The starting design is a nanobody, modelled against the putative ribosomal protein YlxQ from Erysipelotrichales. It lies along an exposed strand of the target, with its CDR2 loop reaching across to a nearby helix.

Target sequence: MSNFLNTLGLASRARKIVTGETLINKIRSNEVHFVIIATDASDNTKKKLTDKCTSYNVDYIITSNIDELSKAVGKNNRVALGIQDAGFAKNLKEKIGG

Starting nanobody: QVQLVETGGGLVQPGGSLRLSCTASGFTIEYFAMTWYRQAPGKQRELVAVIFGFSGYINYTDSVRGRFTISRDNTKNMVYLQMNSLKPEDTAVYYCNVHPGSSWGQGTQVTVSS

Structure prediction before any mutation:
């Protein structure tokens, strides 16, 4: 159990996580402060998301895996998560190694 | 074509130091997140250090904080991991992840043994 994954769960329960088809649109509209991409996401998905994050000045990290990220937010098959709250984003960046 | 090459690994005694390098070609590393990972035998690949692309914020996994330093040289298109006060627990293959769409590189082996 990690503080990082627990904080993801808290953000999900607070409804501050965007995922799936709307993630890129939310990045483009400046509603996302941090993006977490699973290490086992497809190369196409990684490139698309990282290019978008870079273009819109959103920090990202490629870490964890689909299974861990999905379980942390109570979902299935989530290849990437967007954090819609600056406070949660800061906390997650601080906890990334723990 | 995008390539990442990790170098600088080796055999070192406990308390020793190594400097790992990640050389990127086929893209410019500026503005991308730069991450080092490691994988010990029988364990999952774990994050070691990160520089975030936009903010420049740097973080480390707790077990290496204060001993390892991640840095980058945009003019040489390289990322570094300075590893000091090495412990046997640091023994692993180390990988950089400097381009999100590329496959993992071959990595560089770090072995810390007395």
């Amino acid at each position: 159990m990690s503080n990082f994954l627990n904080t993801l769960g808290l953000a999900s329960r607070a409804r501050k996580i965007v995922t799936g088809e709307t993630l890129i649109n939310k990045i483009r509209s400046n509603e996302v402060h941090f993006v977490i991409i699973a290490t086992d996401a497809s190369d196409n998905t990684k490139k698309k998301l990282t290019d978008k994050c870079t273009s819109y000045n959103v920090d990202y990290i490629i870490t964890s895996n689909i299974d861990e990220l999905s379980k942390a937010v109570g979902k299935n098959n989530r290849v990437a998560l967007g954090i819609q709250d600056a406070g949660f984003a800061k906390n997650l960046k601080e906890k990334i190694g723990g | 074509q995008v390539q990442l090459v990790e170098t600088g690994g080796g055999l070192v005694q406990p308390g020793g130091s190594l400097r790992l390098s990640c050389t990127a070609s086929g893209f410019t590393i500026e503005y991308f997140a730069m991450t080092w990972y490691r994988q010990a035998p029988g364990k999952q690949r774990e994050l070691v250090a990160v520089i975030f692309g936009f903010s420049g914020y740097i973080n480390y996994t707790d077990s290496v904080r204060g001993r390892f330093t991640i840095s980058r040289d945009n003019t040489k298109n390289m990322v570094y991991l300075q590893m000091n006060s090495l412990k046997p627990e640091d023994t692993a293959v180390y990988y950089c992840n400097v381009h999100p769409g590329s496959s993992w590189g071959q990595g560089t082996q770090v072995t810390v043994s007395s």

Residues are numbered sequentially along each chain, not by an antibody scheme. The binder's Ala33, Phe54, Ser55 and framework Tyr37 hydrogen-bond to the strand, which runs through the target's Asp59, Tyr60, Ile61 and Ile62. The binder's Phe52 nestles among the target's Phe34, Ile61, Lys93 and Ile96, while its Tyr57 and Asn59 meet the helix around Lys93.

Every structure here, and every gain or loss, is computed rather than measured. Each candidate changes the binder and is compared with the parent sequence, the best design up to that point.

## Candidate 1: positions 53 and 101

Does changing glycine 53 to lysine and glycine 101 to alanine impair predicted binding? Yes, it does. The glycines only graze the target, Gly53 at Asp59 and Gly101 at Asp43 and Lys46. The candidate has no reliable pose, so contacts cannot show which change is responsible.

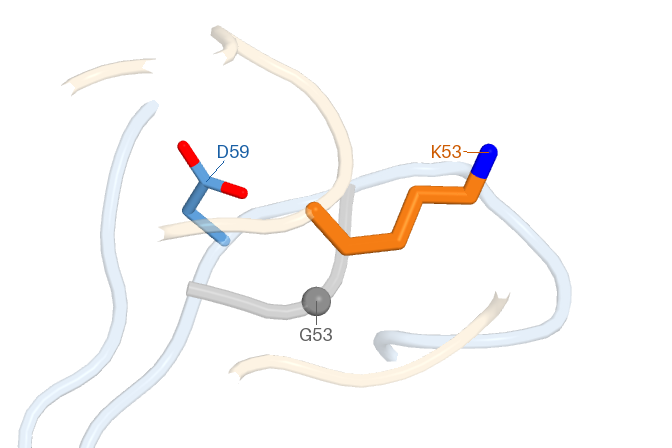
Glycine 53 to lysine beside the target's Asp59, with the old side chain gray, the new one orange and target residues blue. The close-ups each come from a single predicted structure, whose polar contacts are dashed; the text follows the consensus of the predictions, so the two can differ.

## Candidate 2: positions 32 and 52

Do phenylalanine 32 to tyrosine and phenylalanine 52 to serine make a better binder? No, a worse one is predicted, and its placement is uncertain. The binder's Phe32 is peripheral, but Phe52 fills a largely hydrophobic patch. Serine probably leaves that patch uncovered, though the pair cannot be separated.

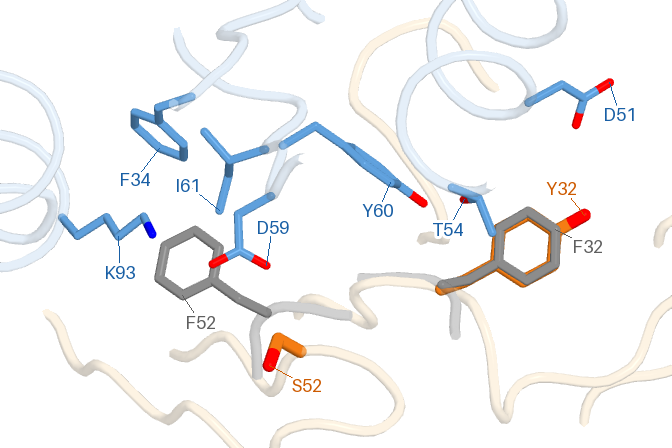
Phenylalanine 52 to serine and phenylalanine 32 to tyrosine, laid onto the parent's pose near the target's Phe34, Tyr60 and Ile61.

## Candidate 3: position 101

If the binder carried glycine 101 to serine, would binding get stronger? No, it is predicted to weaken, again without a dependable pose. This CDR3 glycine hardly meets the target, so contacts explain little. The loop may need glycine's flexibility or small size, which would also fit the earlier alanine result.

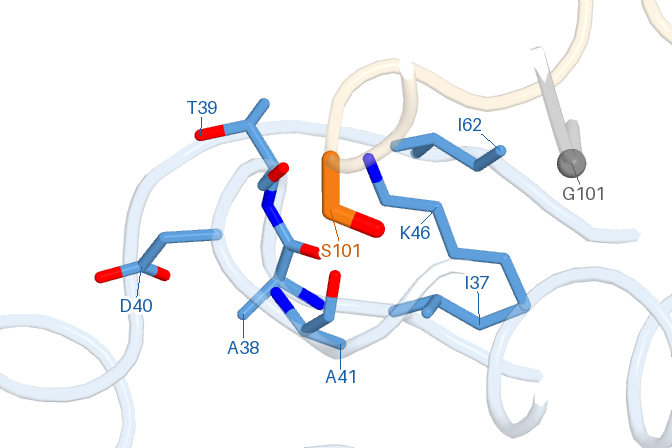
Glycine 101 to serine, laid onto the parent's pose near the target's Thr39, Lys46 and Ile62.

## Candidate 4: positions 53 and 54

Does a variant with glycine 53 to asparagine and phenylalanine 54 to alanine outperform the parent sequence? Yes, in the prediction it does.

Where glycine offered almost nothing, Asn53 hydrogen-bonds to the backbone of the target's Val58 and Tyr60 and rests against Tyr60. An amide can both donate and accept hydrogen bonds, which suits an exposed strand edge. The binder's Ala54 keeps the old ring's contacts with the target's Asn57 and Asp59, and its Tyr31 gains a backbone hydrogen bond to the target's Thr54. Both changes carry forward.

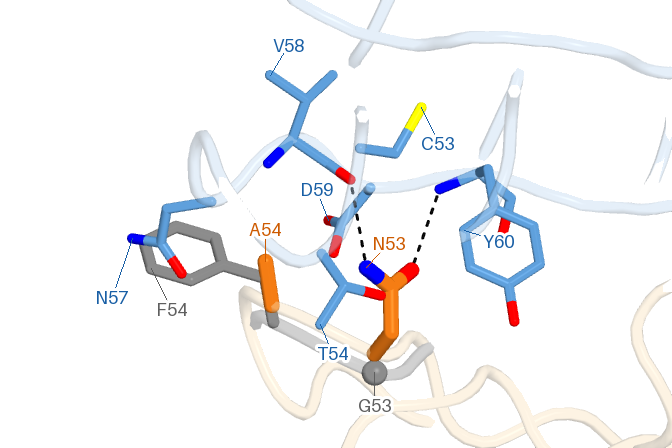
Glycine 53 to asparagine and phenylalanine 54 to alanine beside the target's Asn57, Val58, Asp59 and Tyr60.

## Candidate 5: positions 32 and 53

How does phenylalanine 32 to tyrosine with asparagine 53 to tyrosine stack up against the parent sequence? It is predicted to fall behind. The binder's Tyr32 stays marginal, while Tyr53 gives up the strand hydrogen bonds to lean on the target's Thr54. That trade likely outweighs a new contact between the binder's Phe52 and the target's Ile96.

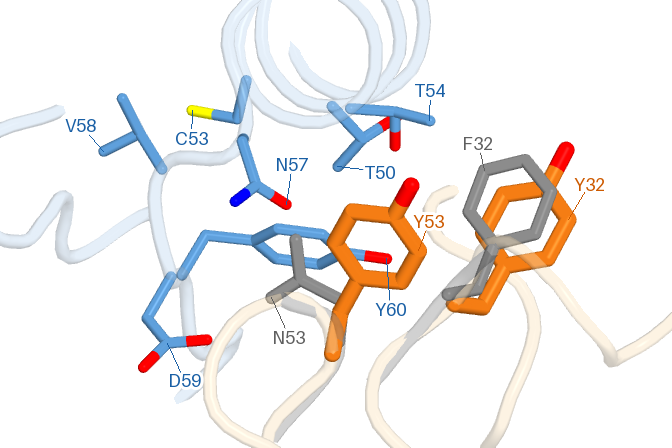
Asparagine 53 to tyrosine and phenylalanine 32 to tyrosine near the target's Thr54, Val58 and Tyr60.

## Candidate 6: positions 50 and 54

With valine 50 to leucine and alanine 54 to threonine, does the binder retain, exceed or fall short of the parent's binding? It falls far short in the prediction, and no trustworthy pose emerges. In the parent, Val50 touches the target's Ile61 and Ala54 adjoins its Asp59. A longer leucine or a branched threonine could disturb that fit, but neither is tested alone.

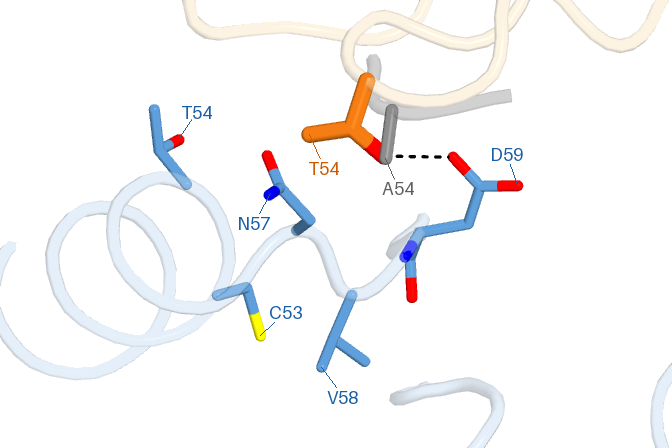
Alanine 54 to threonine beside the target's Asn57, Val58 and Asp59.

## Candidate 7: position 33

Does alanine 33 to tyrosine impair binding? No, predicted binding improves.

Alanine in this CDR1 position touches the target's Tyr60 and bonds to it through the backbone. Tyrosine loses that bond but spreads over Tyr60 and Ile61, and its hydroxyl reaches the backbone of Ile62. It takes over contacts from the binder's Tyr37 and Val50, while the binder's His99 now meets the target's Ile62. A ring with a polar tip seems well matched to a strand offering both greasy side chains and free backbone groups. Tyr33 joins the parent sequence.

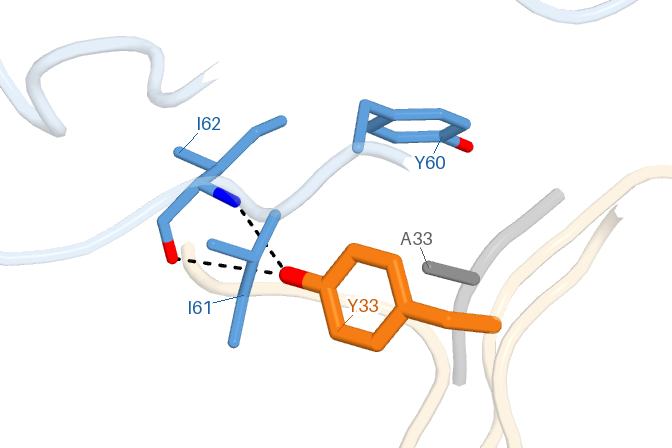
Alanine 33 to tyrosine along the target's Tyr60, Ile61 and Ile62.

## Candidate 8: position 53

Does asparagine 53 to threonine make a better binder? No, a much worse one is predicted. The hydrogen bonds to the target's Val58 and Tyr60 disappear, leaving a faint touch on Asp59. Polarity alone is apparently not enough: threonine is shorter, branched and lacks the amide.

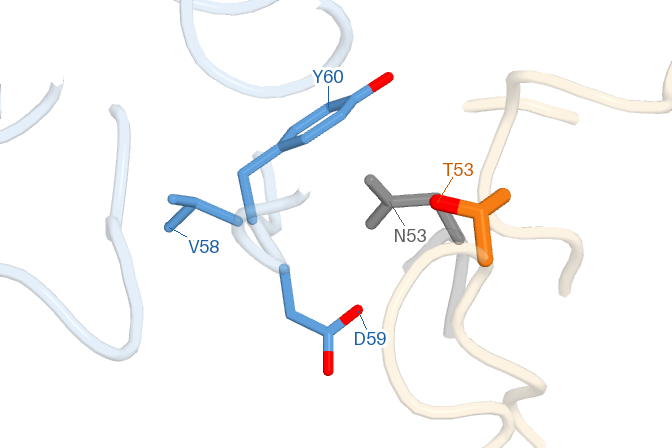
Asparagine 53 to threonine beside the target's Val58, Asp59 and Tyr60.

## Candidate 9: positions 31 and 57

Would tyrosine 31 to aspartate and tyrosine 57 to arginine strengthen binding? No, it is expected to weaken. The binder shifts pose, and Asp31 lacks the old hold on the target's Thr54. Arg57 merely brushes the target's Glu94, where tyrosine lay against Lys93. A positive charge may be unwelcome beside that lysine, though the shift complicates the reading.

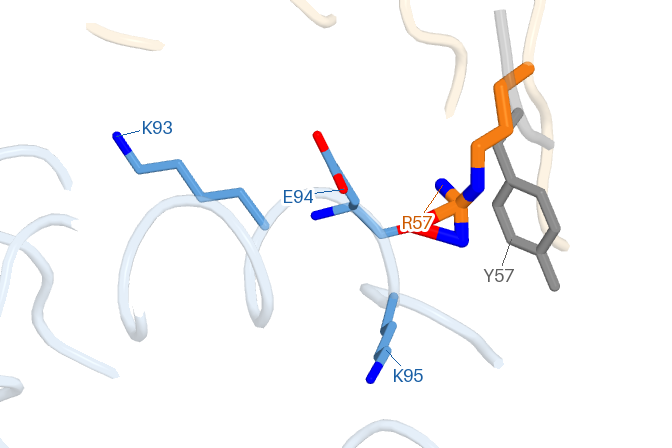
Tyrosine 57 to arginine near the target's Lys93, Glu94 and Lys95, with the old binder laid onto the new pose.

## Candidate 10: positions 53 and 55

Is it correct that asparagine 53 to glutamate with serine 55 to aspartate beats the parent sequence? No, it is predicted to underperform badly, with no settled pose. Both original residues donate hydrogen bonds, Asn53 to the target's strand and Ser55 to its Asp59. Carboxylates cannot normally do this, and they may also repel that aspartate.

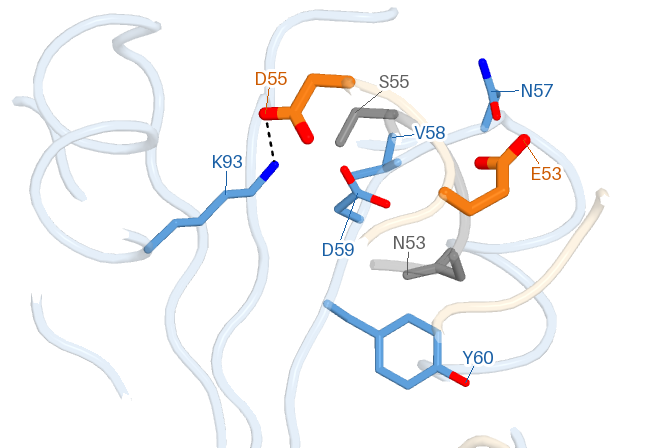
Asparagine 53 to glutamate and serine 55 to aspartate around the target's Val58, Asp59 and Tyr60.

## Candidate 11: position 33

How does tyrosine 33 to methionine compare with the parent sequence? Its predicted binding is far behind. Methionine still covers the target's Tyr60 and Ile61 and restores the backbone bond to Tyr60, but the link to Ile62 is gone. Flexible hydrophobic bulk seems a poor substitute for a rigid ring with a hydroxyl.

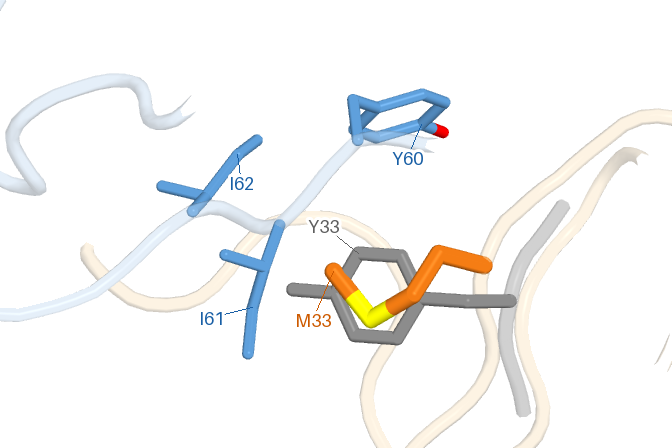
Tyrosine 33 to methionine along the target's Tyr60, Ile61 and Ile62.

## Candidate 12: positions 33 and 99

Do tyrosine 33 to phenylalanine and histidine 99 to tyrosine retain the parent's binding? No, the prediction falls far short. Phe33 preserves the ring contacts but cannot hydrogen-bond to the target's Ile62, while Tyr99 touches Ile62 as histidine did. The missing hydroxyl is the likelier cause, although the larger residue at 99 may contribute.

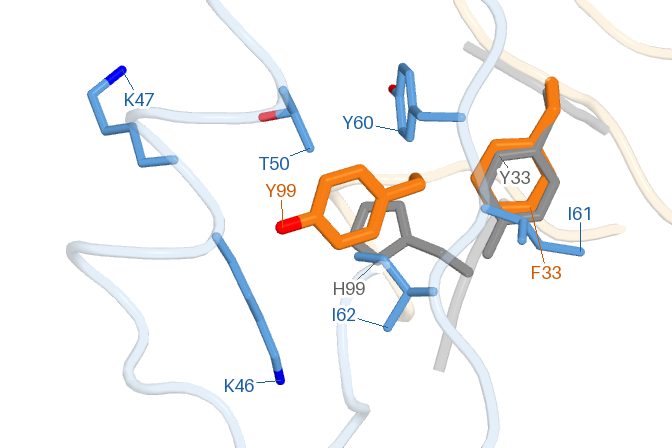
Tyrosine 33 to phenylalanine and histidine 99 to tyrosine near the target's Tyr60, Ile61 and Ile62.

## Candidate 13: positions 53 and 57

Does changing asparagine 53 to glycine and tyrosine 57 to phenylalanine impair binding? Yes, predicted binding drops sharply. Phe57 broadens its contact from the target's Lys93 to include Lys90 and Glu94, but Gly53 surrenders the strand hydrogen bonds. As with threonine, that loss probably dominates.

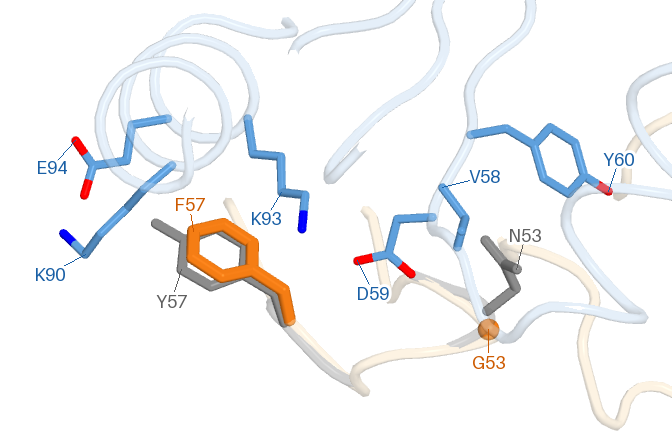
Tyrosine 57 to phenylalanine and asparagine 53 to glycine near the target's Val58, Tyr60, Lys90, Lys93 and Glu94.

## Candidate 14: positions 31 and 57

Do tyrosine 31 to aspartate and tyrosine 57 to phenylalanine make a better binder? Yes, according to the prediction.

Asp31 keeps tyrosine's contact and backbone bond with the target's Thr54. Phe57 again spans the target's Lys90, Lys93 and Glu94, whose side chains have hydrocarbon stems that a nonpolar group can lie against. Candidate 9 differs only at position 57, so phenylalanine is favored over arginine there. The binder's Asn53 loses its strand contacts in this model, a caution against reading too much into any one hydrogen bond. Both changes are kept.

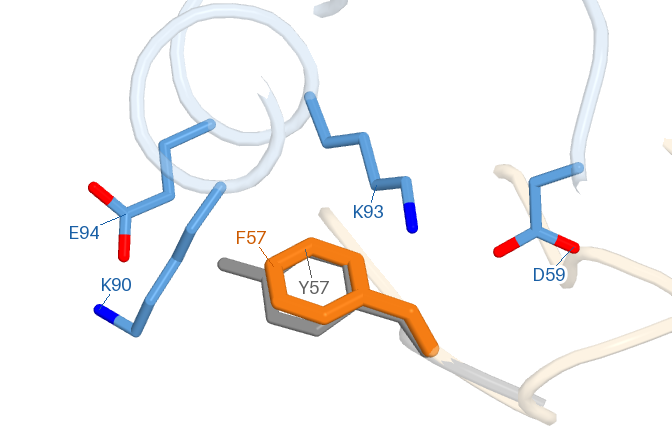
Tyrosine 57 to phenylalanine against the target's Lys90, Lys93 and Glu94.

## Candidate 15: positions 57, 59 and 102

If the binder carried phenylalanine 57 to methionine, asparagine 59 to lysine and serine 102 to threonine, would binding get stronger? Yes, it is predicted to.

Met57 covers the same helix residues as phenylalanine. The binder's Lys59 trades asparagine's hydrogen bonds to the backbone of the target's Lys93 and Glu94 for one to Ile96. It stays against Glu94, where its positive charge may help. Position 102 has no lasting target contact before or after, and the binder's Asn53 regains its hold on the strand. The three changes carry forward and share the credit.

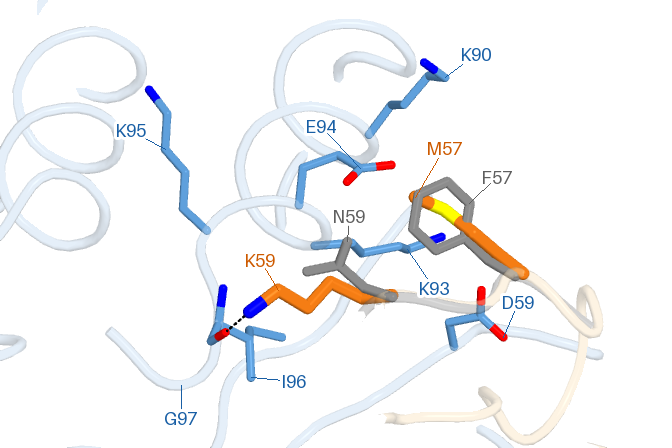
Asparagine 59 to lysine and phenylalanine 57 to methionine near the target's Lys90, Lys93, Glu94 and Ile96.

## Candidate 16: positions 33 and 53

Does a variant with tyrosine 33 to phenylalanine and asparagine 53 to valine outperform the parent sequence? No, it is computed to be far weaker, and its pose is unresolved. Neither new side chain can hydrogen-bond, so the binder presumably loses its anchors at the target's Val58, Tyr60 and Ile62.

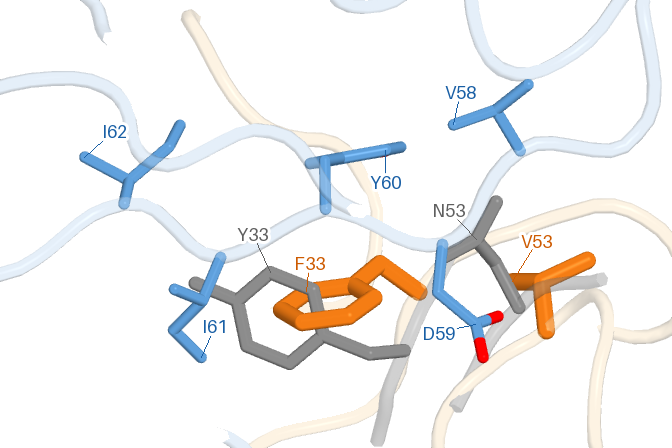
Tyrosine 33 to phenylalanine and asparagine 53 to valine along the target's strand from Val58 to Ile62.

## Candidate 17: positions 31 and 32

Where does aspartate 31 to methionine with phenylalanine 32 to glutamate stand against the parent sequence? Behind it, by prediction. Met31 still touches the target's Thr54 but loses the backbone bond. Glu32 turns a glancing contact with the target's Tyr60 into a hydrogen bond, while the binder's His99 stops resting against that ring. The new bond apparently does not repay the losses.

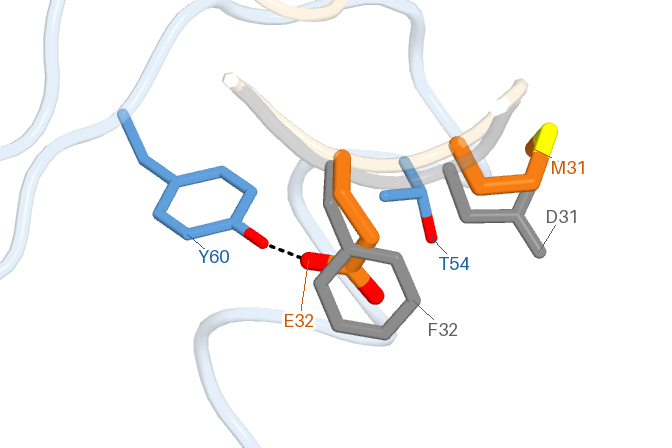
Aspartate 31 to methionine and phenylalanine 32 to glutamate beside the target's Thr54 and Tyr60.

## Candidate 18: position 53

Does asparagine 53 to isoleucine retain, exceed or fall short of the parent's binding? It falls far short in the prediction. Isoleucine still touches the target's Tyr60 but cannot hydrogen-bond to the strand. The binder's Asp31 and His99 also lose hydrogen bonds, and its Pro100 leaves the target's Thr39, suggesting that position 53 helps seat the whole interface.

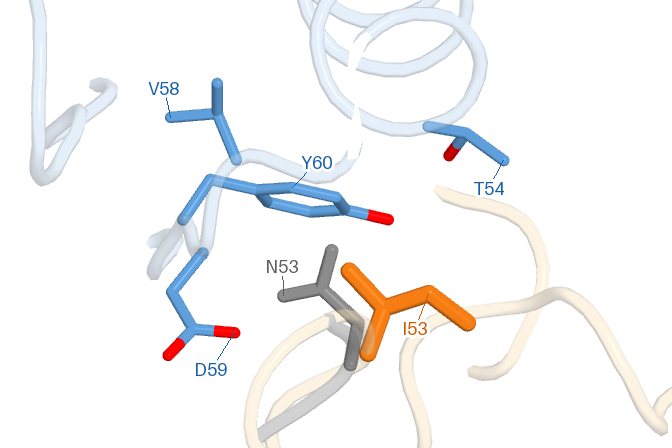
Asparagine 53 to isoleucine near the target's Thr54, Val58, Asp59 and Tyr60.

## What this target wants

The best design is candidate 15, predicted to bind far better than the start, with a confidently modelled interface.

Final nanobody: QVQLVETGGGLVQPGGSLRLSCTASGFTIEDFYMTWYRQAPGKQRELVAVIFNASGMIKYTDSVRGRFTISRDNTKNMVYLQMNSLKPEDTAVYYCNVHPGTSWGQGTQVTVSS

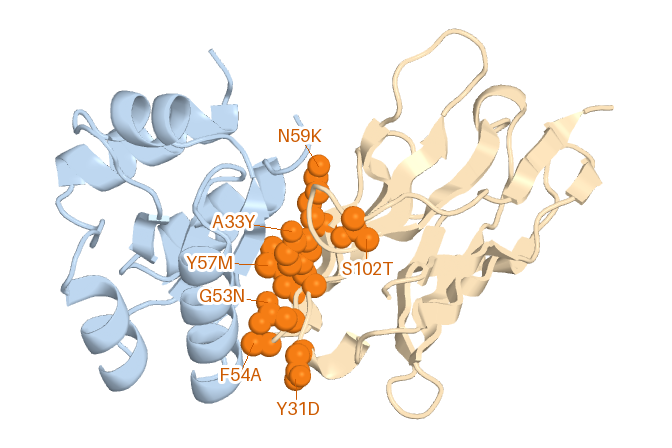
The whole final complex, with the target pale blue, the binder pale orange and the side chains that differ from the start as orange spheres.

Above all, the predictions favor a binder that hydrogen-bonds to the target's strand from Val58 to Ile62 while covering its side chains. The clearest preferences are tyrosine at binder position 33 and asparagine at 53, each supported by single changes. Between these anchors and the helix, the binder's Phe52 fills a hydrophobic patch, and Ala54 and Ser55 hold the target's Asp59.

Toward the helix, the favored designs have phenylalanine or methionine at binder position 57, lying across the target's lysines and glutamate, with Lys59 alongside in the best one. At the edges, the binder's Asp31 meets the target's Thr54, and its His99 and Pro100 cover Ile62.

The predictions argue against replacing Tyr33 or Asn53 with side chains that cannot make the same bonds, and against serine in place of Gly101. On evidence from combined changes only, they also discourage shrinking Phe52, placing acids near the target's Asp59, and putting arginine at binder position 57.